Side-chain swaps in an antibody Fv against an Rv3235 family protein

Our target was an Rv3235 family protein from Pseudoclavibacter alba, possibly a single domain of it: MTRIAAMASRHAAASIAATERAATLPNPEPLAGNLGRSIIEVLAGVRDIDNLARWLSDEVYRHLLARTQYESRARRARRLVIRRPNVRHLGTRVQQLTPGIAECVVLLDMGTRVRAVALRLEWQSDRWRATSFHVL

We started from this antibody Fv: VH: EVQLVESGGGLVQPGGSLRLSCAASGFTLSGYNMHWVRQAPGKGLEWVAYINHSLVIIDYADSVKGRFTISADTSKNTAYLQMNSLRAEDTAVYYCARTPRRGSLGSSTRLDYWGQGTLVTVSS VL: DIQMTQSPSSLSASVGDRVTITCRASQDIDDFLAWYQQKPGKAPKLLIYSADSLESGVPSRFSGSGSGTDFTLTISSLQPEDFATYYCQQNYIRPYTFGQGTKVEIK

Predicted starting complex, target first:
């Protein structure tokens, strides 16, 4: 192997290693699980939506805000007490579409039934953020 | 300059009522969640009440539920605490405090500014 | 309700000492913890939020650490103006409970 071929081989290996390190993003699965539970808690009125704000896009924040308003008014109309829901995380399924986009489904045991929270997470600057959510 | 000024404290008999005011200046009340926190003489801090006016979410410590009512009048930039059926154990300095709602940087719940407090004394 | 337990309840220290105060939550509160300083006759003042974020205008000798259930406030070199009572508060879920306080006194 010539000196030129050996140098080219080392540059290729270094470039692959740098690409692998640069493409490694934090695992989105723990955040997805925490967000799924937290969204249920916010809708129940027991947690402040702004505790989640750093993990939400502007659109998701406004959507969750509107749903939280609706749930709060309904609860008031029925004279129900704000109560922490008994939520147990059953599991999270993550499908990573590209290195910066994950589709997630969070399964939560509510005691009487299982609820699902569907999330789209996108890597934005320095963290994952939810860019859509659906509570099923 | 940000200011929160509590007023309406004083001496009251058990079973009586008082209405505390928390007048805000230097910021718009509607952009913040408001809290009341109390401190009995020589004791620690106790969170009392919370209002998020935008979400219509109001919550209380168990020790005051059914007796105290928090409210806000955004047109007067003022929060209130209506205290009914007062007991000796309600004797405390009452502080109002604020938590910023989401802005350009996001936020977490924290009491970033406090008023000077107003003393409520419940005694025969 | 989440119980917040501070340790110690009081301590005596000299100017220049490194002071450590701990706060334990009765359940996981992630990083939703704040530290406040209160001097006699004054309102509390925010020092640390989100467990380790220094509030604007607070001296860098104050630092916070921890997550989950165990949290620490550290004053790296105690100054005369730091003799006060310190409170932690969880702001994960209402009611937003405080620790019982830690009084830092002159030795």
């Amino acid at each position: 192997m010539t000196r030129i071929a050996a140098m080219a081989s080392r540059h290729a290996a270094a470039s692959i290693a740098a690409t692998e390190r640069a493409a490694t993003l934090p695992n989105p699965e723990p955040l997805a699980g925490n967000l799924g539970r937290s969204i249920i808690e916010v809708l129940a009125g027991v947690r402040d939506i702004d505790n989640l704000a750093r993990w939400l896009s502007d659109e998701v924040y406004r959507h969750l805000l509107a749903r939280t308003q609706y749930e709060s008014r309904a609860r008031r109309a029925r004279r129900l007490v704000i109560r922490r829901p008994n939520v147990r995380h059953l599991g999270t399924r993550v499908q990573q579409l590209t290195p910066g986009i994950a589709e997630c489904v969070v399964l939560l045991d509510m005691g009487t039934r299982v609820r699902a929270v569907a999330l789209r997470l996108e890597w934005q600057s320095d963290r994952w953020r939810a860019t859509s959510f659906h509570v099923l | 300059e940000v200011q929160l000024v509590e007023s309406g404290g004083g001496l009251v008999q058990p079973g009586g009522s008082l209405r505390l005011s928390c007048a805000a200046s230097g910021f718009t009340l509607s952009g913040y969640n408001m809290h009341w926190v109390r401190q009995a003489p020589g004791k620690g801090l106790e969170w009392v009440a919370y209002i998020n006016h935008s979400l219509v979410i109001i919550d209380y410590a168990d020790s005051v539920k059914g007796r105290f009512t928090i409210s806000a009048d955004t047109s007067k930039n003022t929060a209130y605490l209506q205290m009914n059926s007062l007991r000796a154990e309600d004797t405390a300095v009452y502080y109002c405090a604020r938590t910023p709602r989401r802005g350009s940087l996001g936020s977490s719940t924290r009491l970033d500014y406090w008023g000077q407090g107003t003393l409520v004394t419940v005694s025969s | 309700d989440i119980q917040m337990t501070q340790s110690p309840s009081s301590l005596s220290a000299s100017v220049g000492d490194r002071v450590t105060i701990t706060c334990r939550a009765s359940q996981d509160i992630d990083d939703f913890l704040a530290w406040y300083q209160q001097k006699p006759g004054k309102a509390p003042k925010l020092l640390i939020y989100s467990a380790d974020s220094l509030e604007s205008g607070v001296p860098s000798r104050f630092s916070g650490s921890g997550s989950g259930t165990d949290f620490t406030l550290t004053i790296s070199s105690l100054q005369p103006e730091d003799f006060a009572t310190y409170y932690c508060q969880q702001n994960y879920i209402r009611p937003y409970t405080f620790g019982q306080g830690t009084k830092v006194e002159i030795k």

At the site, the heavy chain's CDR-H2 lay along a target helix bearing Leu65, Thr68, Gln69, Ser72 and Arg76, while CDR-H3 reached target Asp50, Asn51, Asp58 and Tyr61. The light chain's CDR-L3 followed the target loop from Gly45 to Arg47 and reached Arg84, and CDR-L1 met target Asn51 and Arg54.

All the structures and binding outcomes here were computed, and none was measured. Numbering runs sequentially along each chain. Antibody residues are marked heavy or light, and unmarked residues belong to the target. Each mutant was built on the reference, the best design up to that point, and compared with it.

1. The predicted effect of light Phe32Asn on binding was unfavorable. In CDR-L1, the phenylalanine ring had rested against Asn51, whereas the asparagine only grazed Asn51 and Arg47. The smaller, polar side chain probably gave up useful packing without finding a hydrogen bond in return.

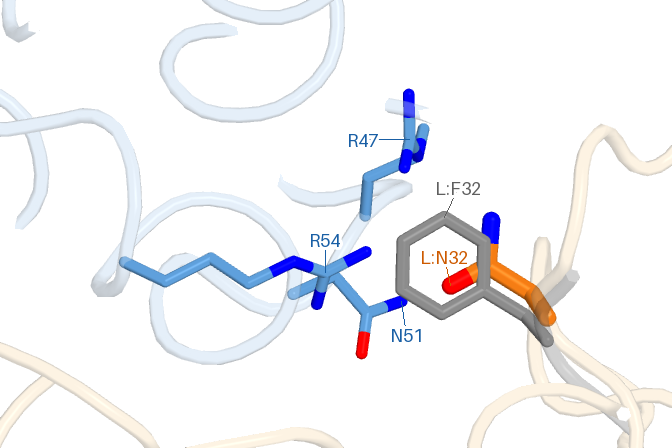
Light Phe32Asn near target Arg47, Asn51 and Arg54, with the old side chain in gray, the new one in orange and the target's residues in blue. The close-ups each come from a single predicted structure, whose polar contacts are dashed; some don't hold up in repeat predictions, and the text doesn't count them.

2. The mutant with heavy Ser54Ala and heavy Val56Asn showed improved predicted binding and became the reference. In CDR-H2, heavy Ala54 lost the serine's backbone hydrogen bond to Gln69, while heavy Asn56 kept the valine's backbone bond to Ser72 and its packing against Arg76. The salt bridge from heavy Arg102 to Asp58 disappeared, as did the bond from light Tyr92 to Arg37. Asparagine may suit these polar surroundings, but the contacts did not explain the gain, and neither swap was tested alone.

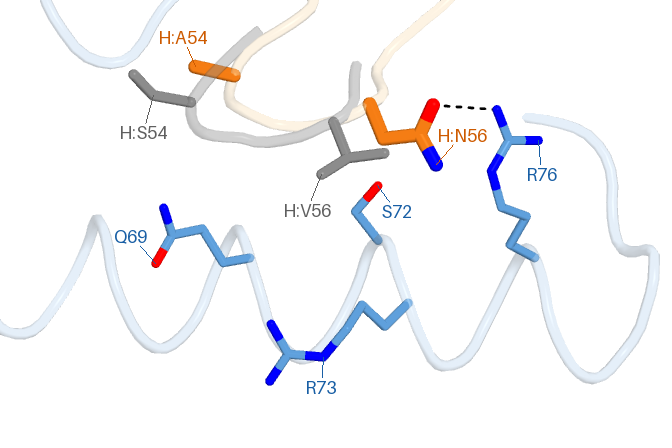
Heavy Val56Asn and Ser54Ala beside target Gln69, Ser72, Arg73 and Arg76.

3. Given heavy Leu55Gly and heavy Arg101Ser, the antibody was expected to bind worse. The CDR-H2 leucine had nestled against Leu65 and Gln69, its backbone bonded to Ser72, and glycine held no lasting contact. Heavy Asn56 traded its Ser72 bond for one to Gln69. Heavy position 101, in CDR-H3, was peripheral before and after, so the missing leucine seemed the likelier cause.

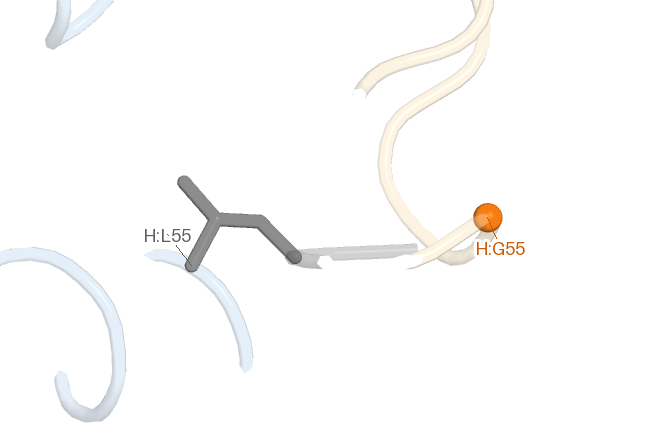
Heavy Leu55Gly, with the old binder laid onto the new pose and no target residue close enough to draw.

4. Predicted affinity after heavy Leu55Asp and heavy Gly106Arg turned out much lower. The aspartate hydrogen-bonded to Gln69 but lost the leucine's contacts with Leu65 and Ser72. In CDR-H3, the glycine had skimmed Asp50 and Ala53, and the arginine now lay against Arg54. Either a carboxylate near a hydrophobic patch or two positive side chains together could have been costly.

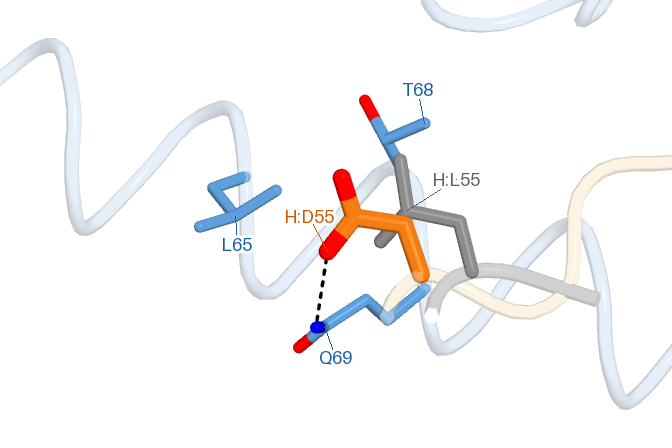
Heavy Leu55Asp with target Leu65, Thr68 and Gln69.

5. With heavy Thr99Ser applied, computed binding went down. Neither residue made steady contact with the target from this spot at the base of CDR-H3. Yet heavy Thr109 lost its hydrogen bonding to Asn51, while light Tyr92 gained a backbone bond there. The threonine's methyl group may have helped hold the loop in shape.

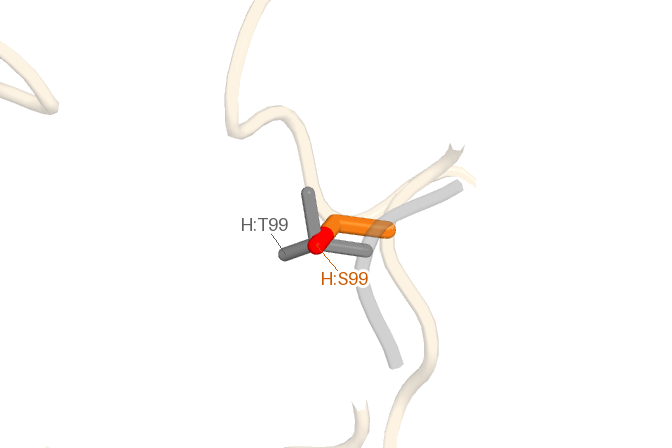
Heavy Thr99Ser, with no target residue near enough to be shown.

6. Where light Arg94His was made, predicted affinity climbed, and this mutant became the reference. In CDR-L3, histidine kept the arginine's packing and backbone-to-backbone bond with Val46, but gave up its bond to the Gly45 backbone. Heavy Ser107 also gained a backbone-to-backbone bond with Asp50. A compact, mostly neutral ring may fit this arginine-rich region better than another positive charge.

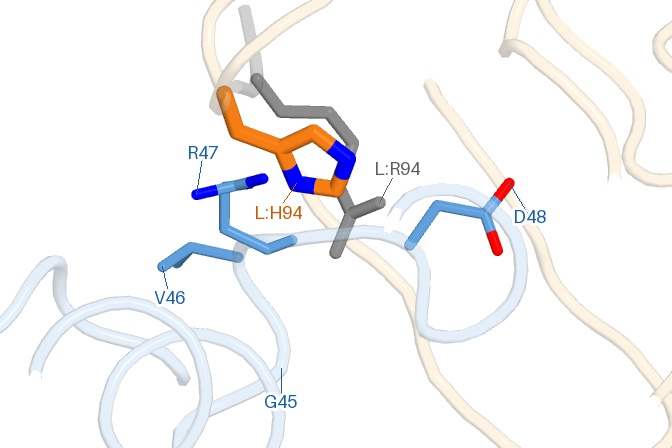
Light Arg94His along the target loop of Gly45, Val46, Arg47 and Asp48.

7. The modelled effect of heavy Arg101Lys with heavy Ser107Asn was strongly unfavorable. Lysine, like the arginine, only brushed Asp50. Heavy Ser107 had paired its backbone with those of Asp50 and Asn51, and asparagine did not. Heavy Ser104 also left Tyr61, and light Ile93 left Arg47. This suggested a wider disturbance, which could not be assigned to either CDR-H3 swap.

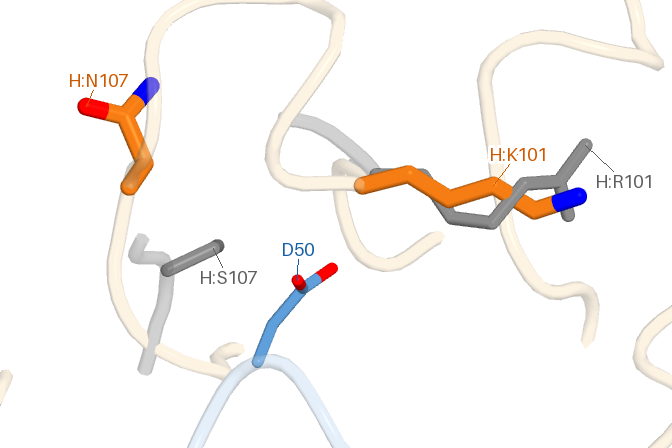
Heavy Ser107Asn and Arg101Lys near target Asp50.

8. For predicted binding, the mutant with heavy Ile57Asp and heavy Ile58Thr was badly impaired. In CDR-H2, heavy Ile57 had sat against Gly45, whereas aspartate made only glancing contacts and formed no salt bridge with nearby Arg75. Heavy position 58 stayed at the fringe of Ile82. In CDR-H3, heavy Gly103 and Thr109 lost backbone bonds to Asp50 and Asn51, respectively. The isoleucines may have supplied both nonpolar contact and support for the loops.

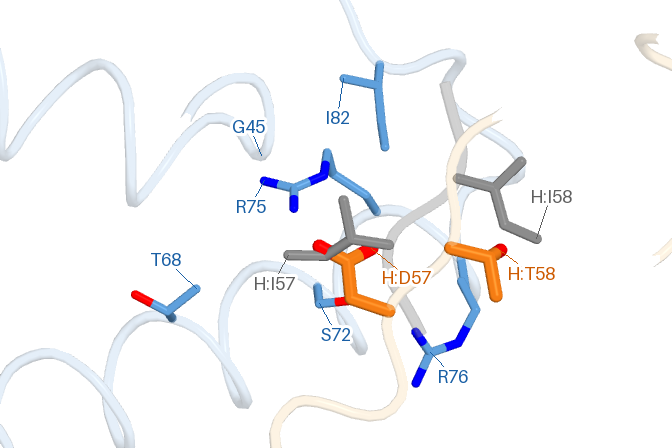
Heavy Ile57Asp and Ile58Thr with target Gly45, Ser72, Arg75 and Ile82 among the residues drawn.

9. Given heavy Ser107Arg, the antibody was expected to bind about as well as before, so the reference stayed. The serine's backbone pairing with Asp50 and Asn51 gave way to faint contacts with those residues and Arg54, while heavy Ser104 gained a hydrogen bond to Asp58. The pairing was apparently replaceable, so its loss alone was a poor explanation for mutant 7.

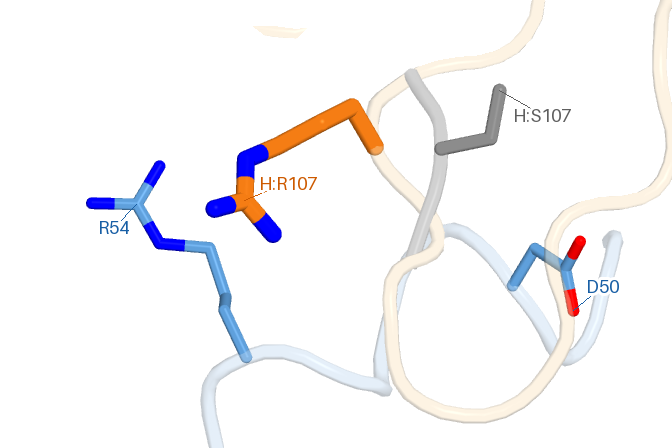
Heavy Ser107Arg near target Asp50 and Arg54.

10. Computed affinity following light Phe32Tyr came out lower. In this reference, phenylalanine lay against both Asn51 and Trp55. Tyrosine stayed on Asn51 and hydrogen-bonded to its backbone, but lost Trp55, and heavy Ser107 lost its backbone bond to Asp50. Together with mutant 1, this suggested that the position preferred a purely nonpolar ring.

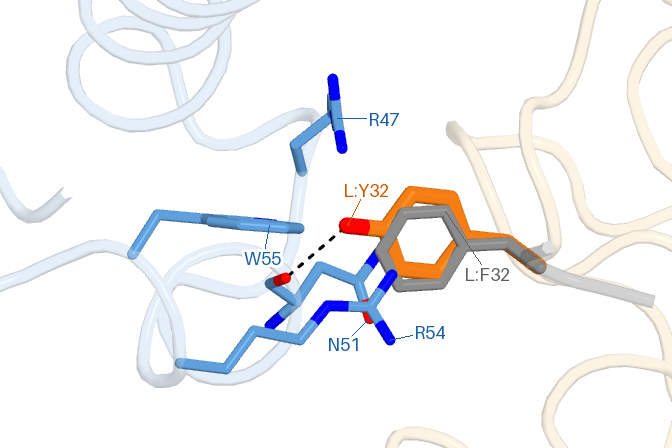
Light Phe32Tyr with target Arg47, Asn51, Arg54 and Trp55.

11. When heavy Leu55Ser and heavy Asn56Tyr were applied, predicted binding fell sharply. Serine only skimmed the helix that leucine had gripped. Tyrosine kept the backbone bond to Ser72 and replaced the packing on Arg76 with another backbone bond. Hydrogen bonds to Asp48 and Gln69 appeared elsewhere, but CDR-H3 lost contacts with Asp50 and Tyr61. The new polar contacts apparently could not make up the losses.

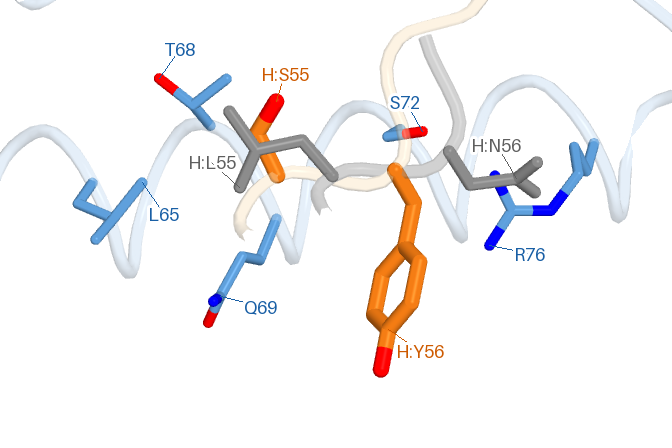
Heavy Leu55Ser and Asn56Tyr against target Leu65, Thr68, Gln69, Ser72 and Arg76.

12. Where heavy Leu55Phe and heavy Gly103Leu were made, modelled affinity dropped steeply. Phenylalanine still covered Leu65 and Gln69 but lacked the backbone bond to Ser72. In CDR-H3, the glycine's backbone had bonded to Asp50, and leucine there made no stable contact. Heavy Ser104 and Ser107 lost contacts too. Glycine may permit a turn that leucine resists, although the ring could also have been responsible.

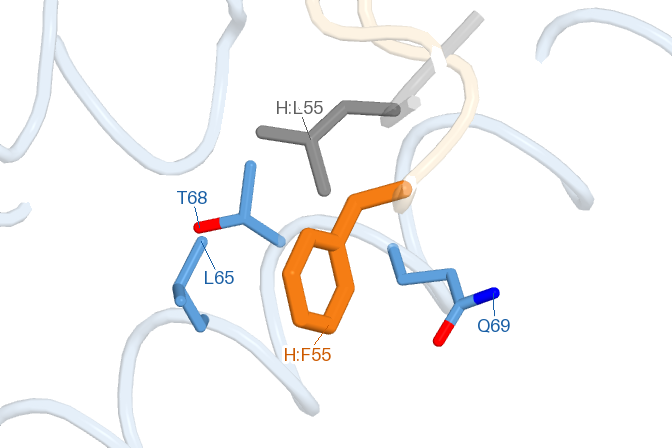
Heavy Leu55Phe beside target Leu65, Thr68 and Gln69.

13. The predicted effect of heavy Ser107Tyr with light Tyr92Arg was roughly neutral, and the reference was kept. Heavy Tyr107 lost the backbone pairing with Asp50 and Asn51. In CDR-L3, light Arg92 retained the tyrosine's packing and backbone bond with Arg47, but not its side-chain bond. It gained a salt bridge to Glu41 while approaching the like charges of Arg37 and Arg47. Heavy Asp59 and Asp62 formed salt bridges to Arg84. Gains and losses plausibly cancelled.

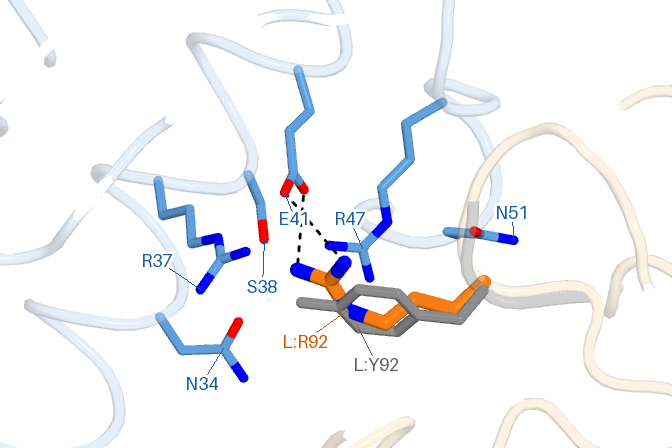
Light Tyr92Arg among target Arg37, Glu41, Arg47 and Asn51.

14. In predicted binding, the mutant with heavy Leu55Phe and light Tyr96Lys was severely impaired. The antibody adopted a different pose. Phenylalanine now lay against Tyr61, Arg62 and Leu65, its backbone bonded to Gln69 instead of Ser72. In CDR-L3, lysine formed a salt bridge with Asp48, which the tyrosine had scarcely reached. That charge pair apparently did not compensate for the rearrangement, which either swap could have caused.

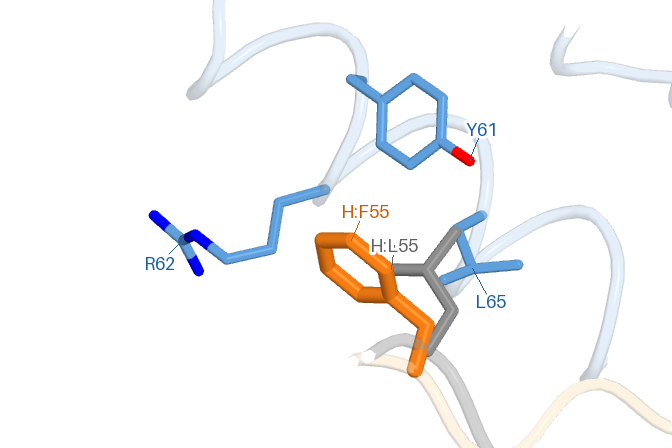
Heavy Leu55Phe with target Tyr61, Arg62 and Leu65, the old binder laid onto the new pose.

15. Given light Tyr92Ile, the antibody was predicted to bind less well. Isoleucine still leaned on Arg47 but lost the tyrosine's side-chain and backbone hydrogen bonds to it, and neighboring light Ile93 came away from Arg47. Since the arginine in mutant 13 had kept the backbone bond, this position may need a side chain that preserves it and offers a polar tip.

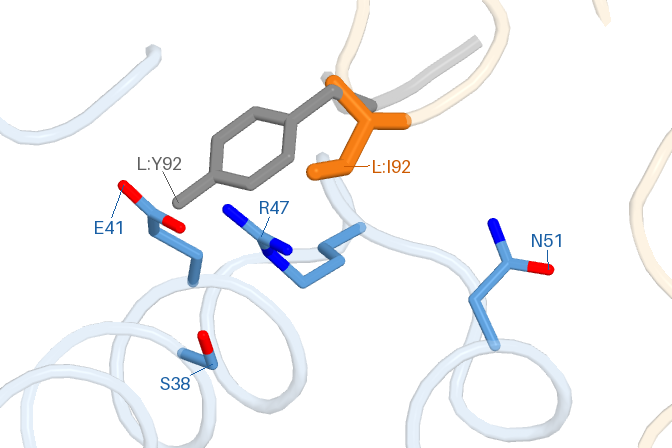
Light Tyr92Ile near target Ser38, Glu41, Arg47 and Asn51.

16. Predicted affinity after heavy Asp59Glu proved far lower. The CDR-H2 aspartate had fitted against Ile82, while glutamate made only marginal contact with Ile82 and Gly45. Heavy Gly103 and Ser107 lost their backbone bonds to Asp50, although heavy Tyr50 gained a bond to Asp48. The charge was unchanged, so the extra methylene probably upset a close fit.

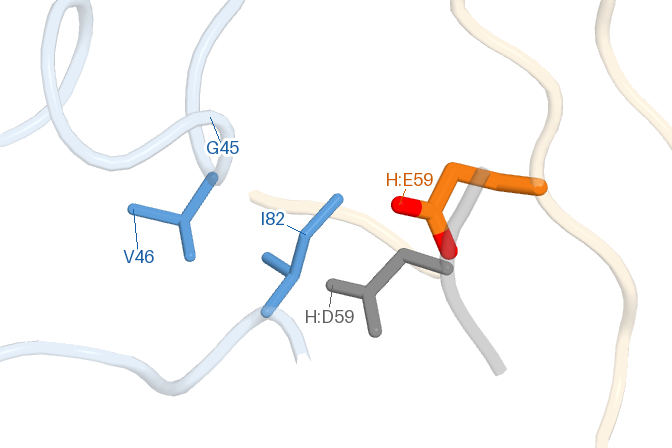
Heavy Asp59Glu with target Gly45, Val46 and Ile82.

17. With light Ile93Tyr and light His94Ala applied, computed binding went far down. In CDR-L3, the isoleucine had been tucked among Glu41, Val46, Arg47 and Arg84, and the histidine had lain against Val46. The mutant could not be placed reliably, so its contacts were unknown. Crowding by tyrosine and lost packing at alanine were both only guesses.

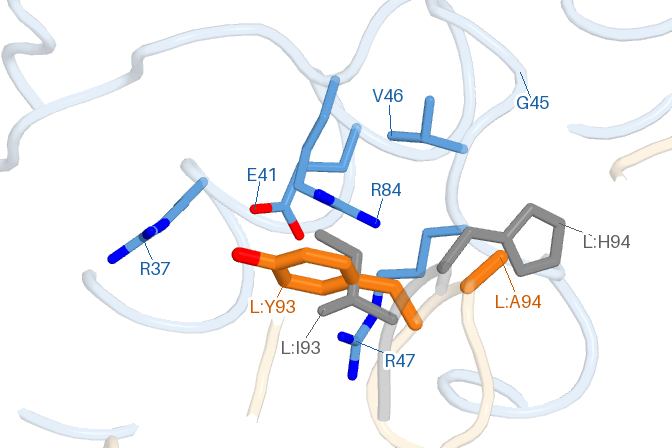
Light Ile93Tyr and His94Ala with target Glu41, Val46, Arg47 and Arg84 among the residues drawn, in an uncertain pose.

The best design was mutant 6, carrying heavy Ser54Ala, heavy Val56Asn and light Arg94His. It was predicted to bind far better than the start, with a confidently modelled interface.

Its sequences were: VH: EVQLVESGGGLVQPGGSLRLSCAASGFTLSGYNMHWVRQAPGKGLEWVAYINHALNIIDYADSVKGRFTISADTSKNTAYLQMNSLRAEDTAVYYCARTPRRGSLGSSTRLDYWGQGTLVTVSS VL: DIQMTQSPSSLSASVGDRVTITCRASQDIDDFLAWYQQKPGKAPKLLIYSADSLESGVPSRFSGSGSGTDFTLTISSLQPEDFATYYCQQNYIHPYTFGQGTKVEIK

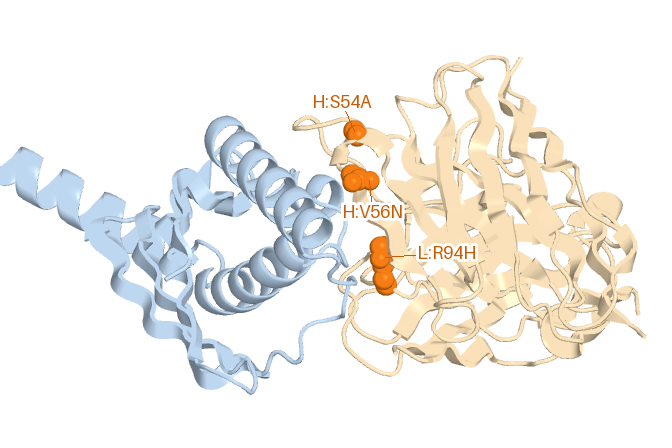
The final complex, with the target in pale blue, the binder in pale orange and the side chains that differ from the start as orange spheres.

So what did this target want? Along its helix, the predictions favored leucine at heavy 55 against Leu65 and Gln69. Every replacement came in a worse mutant, though always alongside a second swap. They favored heavy Ala54 and Asn56 as a pair, nonpolar heavy Ile57 by Gly45, and the short heavy Asp59 against Ile82.

Around Asp50 and Asn51, they favored a CDR-H3 able to offer its backbone, with heavy Gly103 and Thr109 at the surface and heavy Thr99 behind them. Heavy 107 tolerated a larger residue. On the light chain, they favored phenylalanine at 32 against Asn51 and Trp55, a hydrogen-bonding residue such as tyrosine at 92 beside Arg47, and isoleucine at 93 with histidine at 94 over Val46.

The predictions argued against making the nonpolar anchors smaller or more polar, lengthening heavy Asp59, and giving up a close fit for a new hydrogen bond or salt bridge.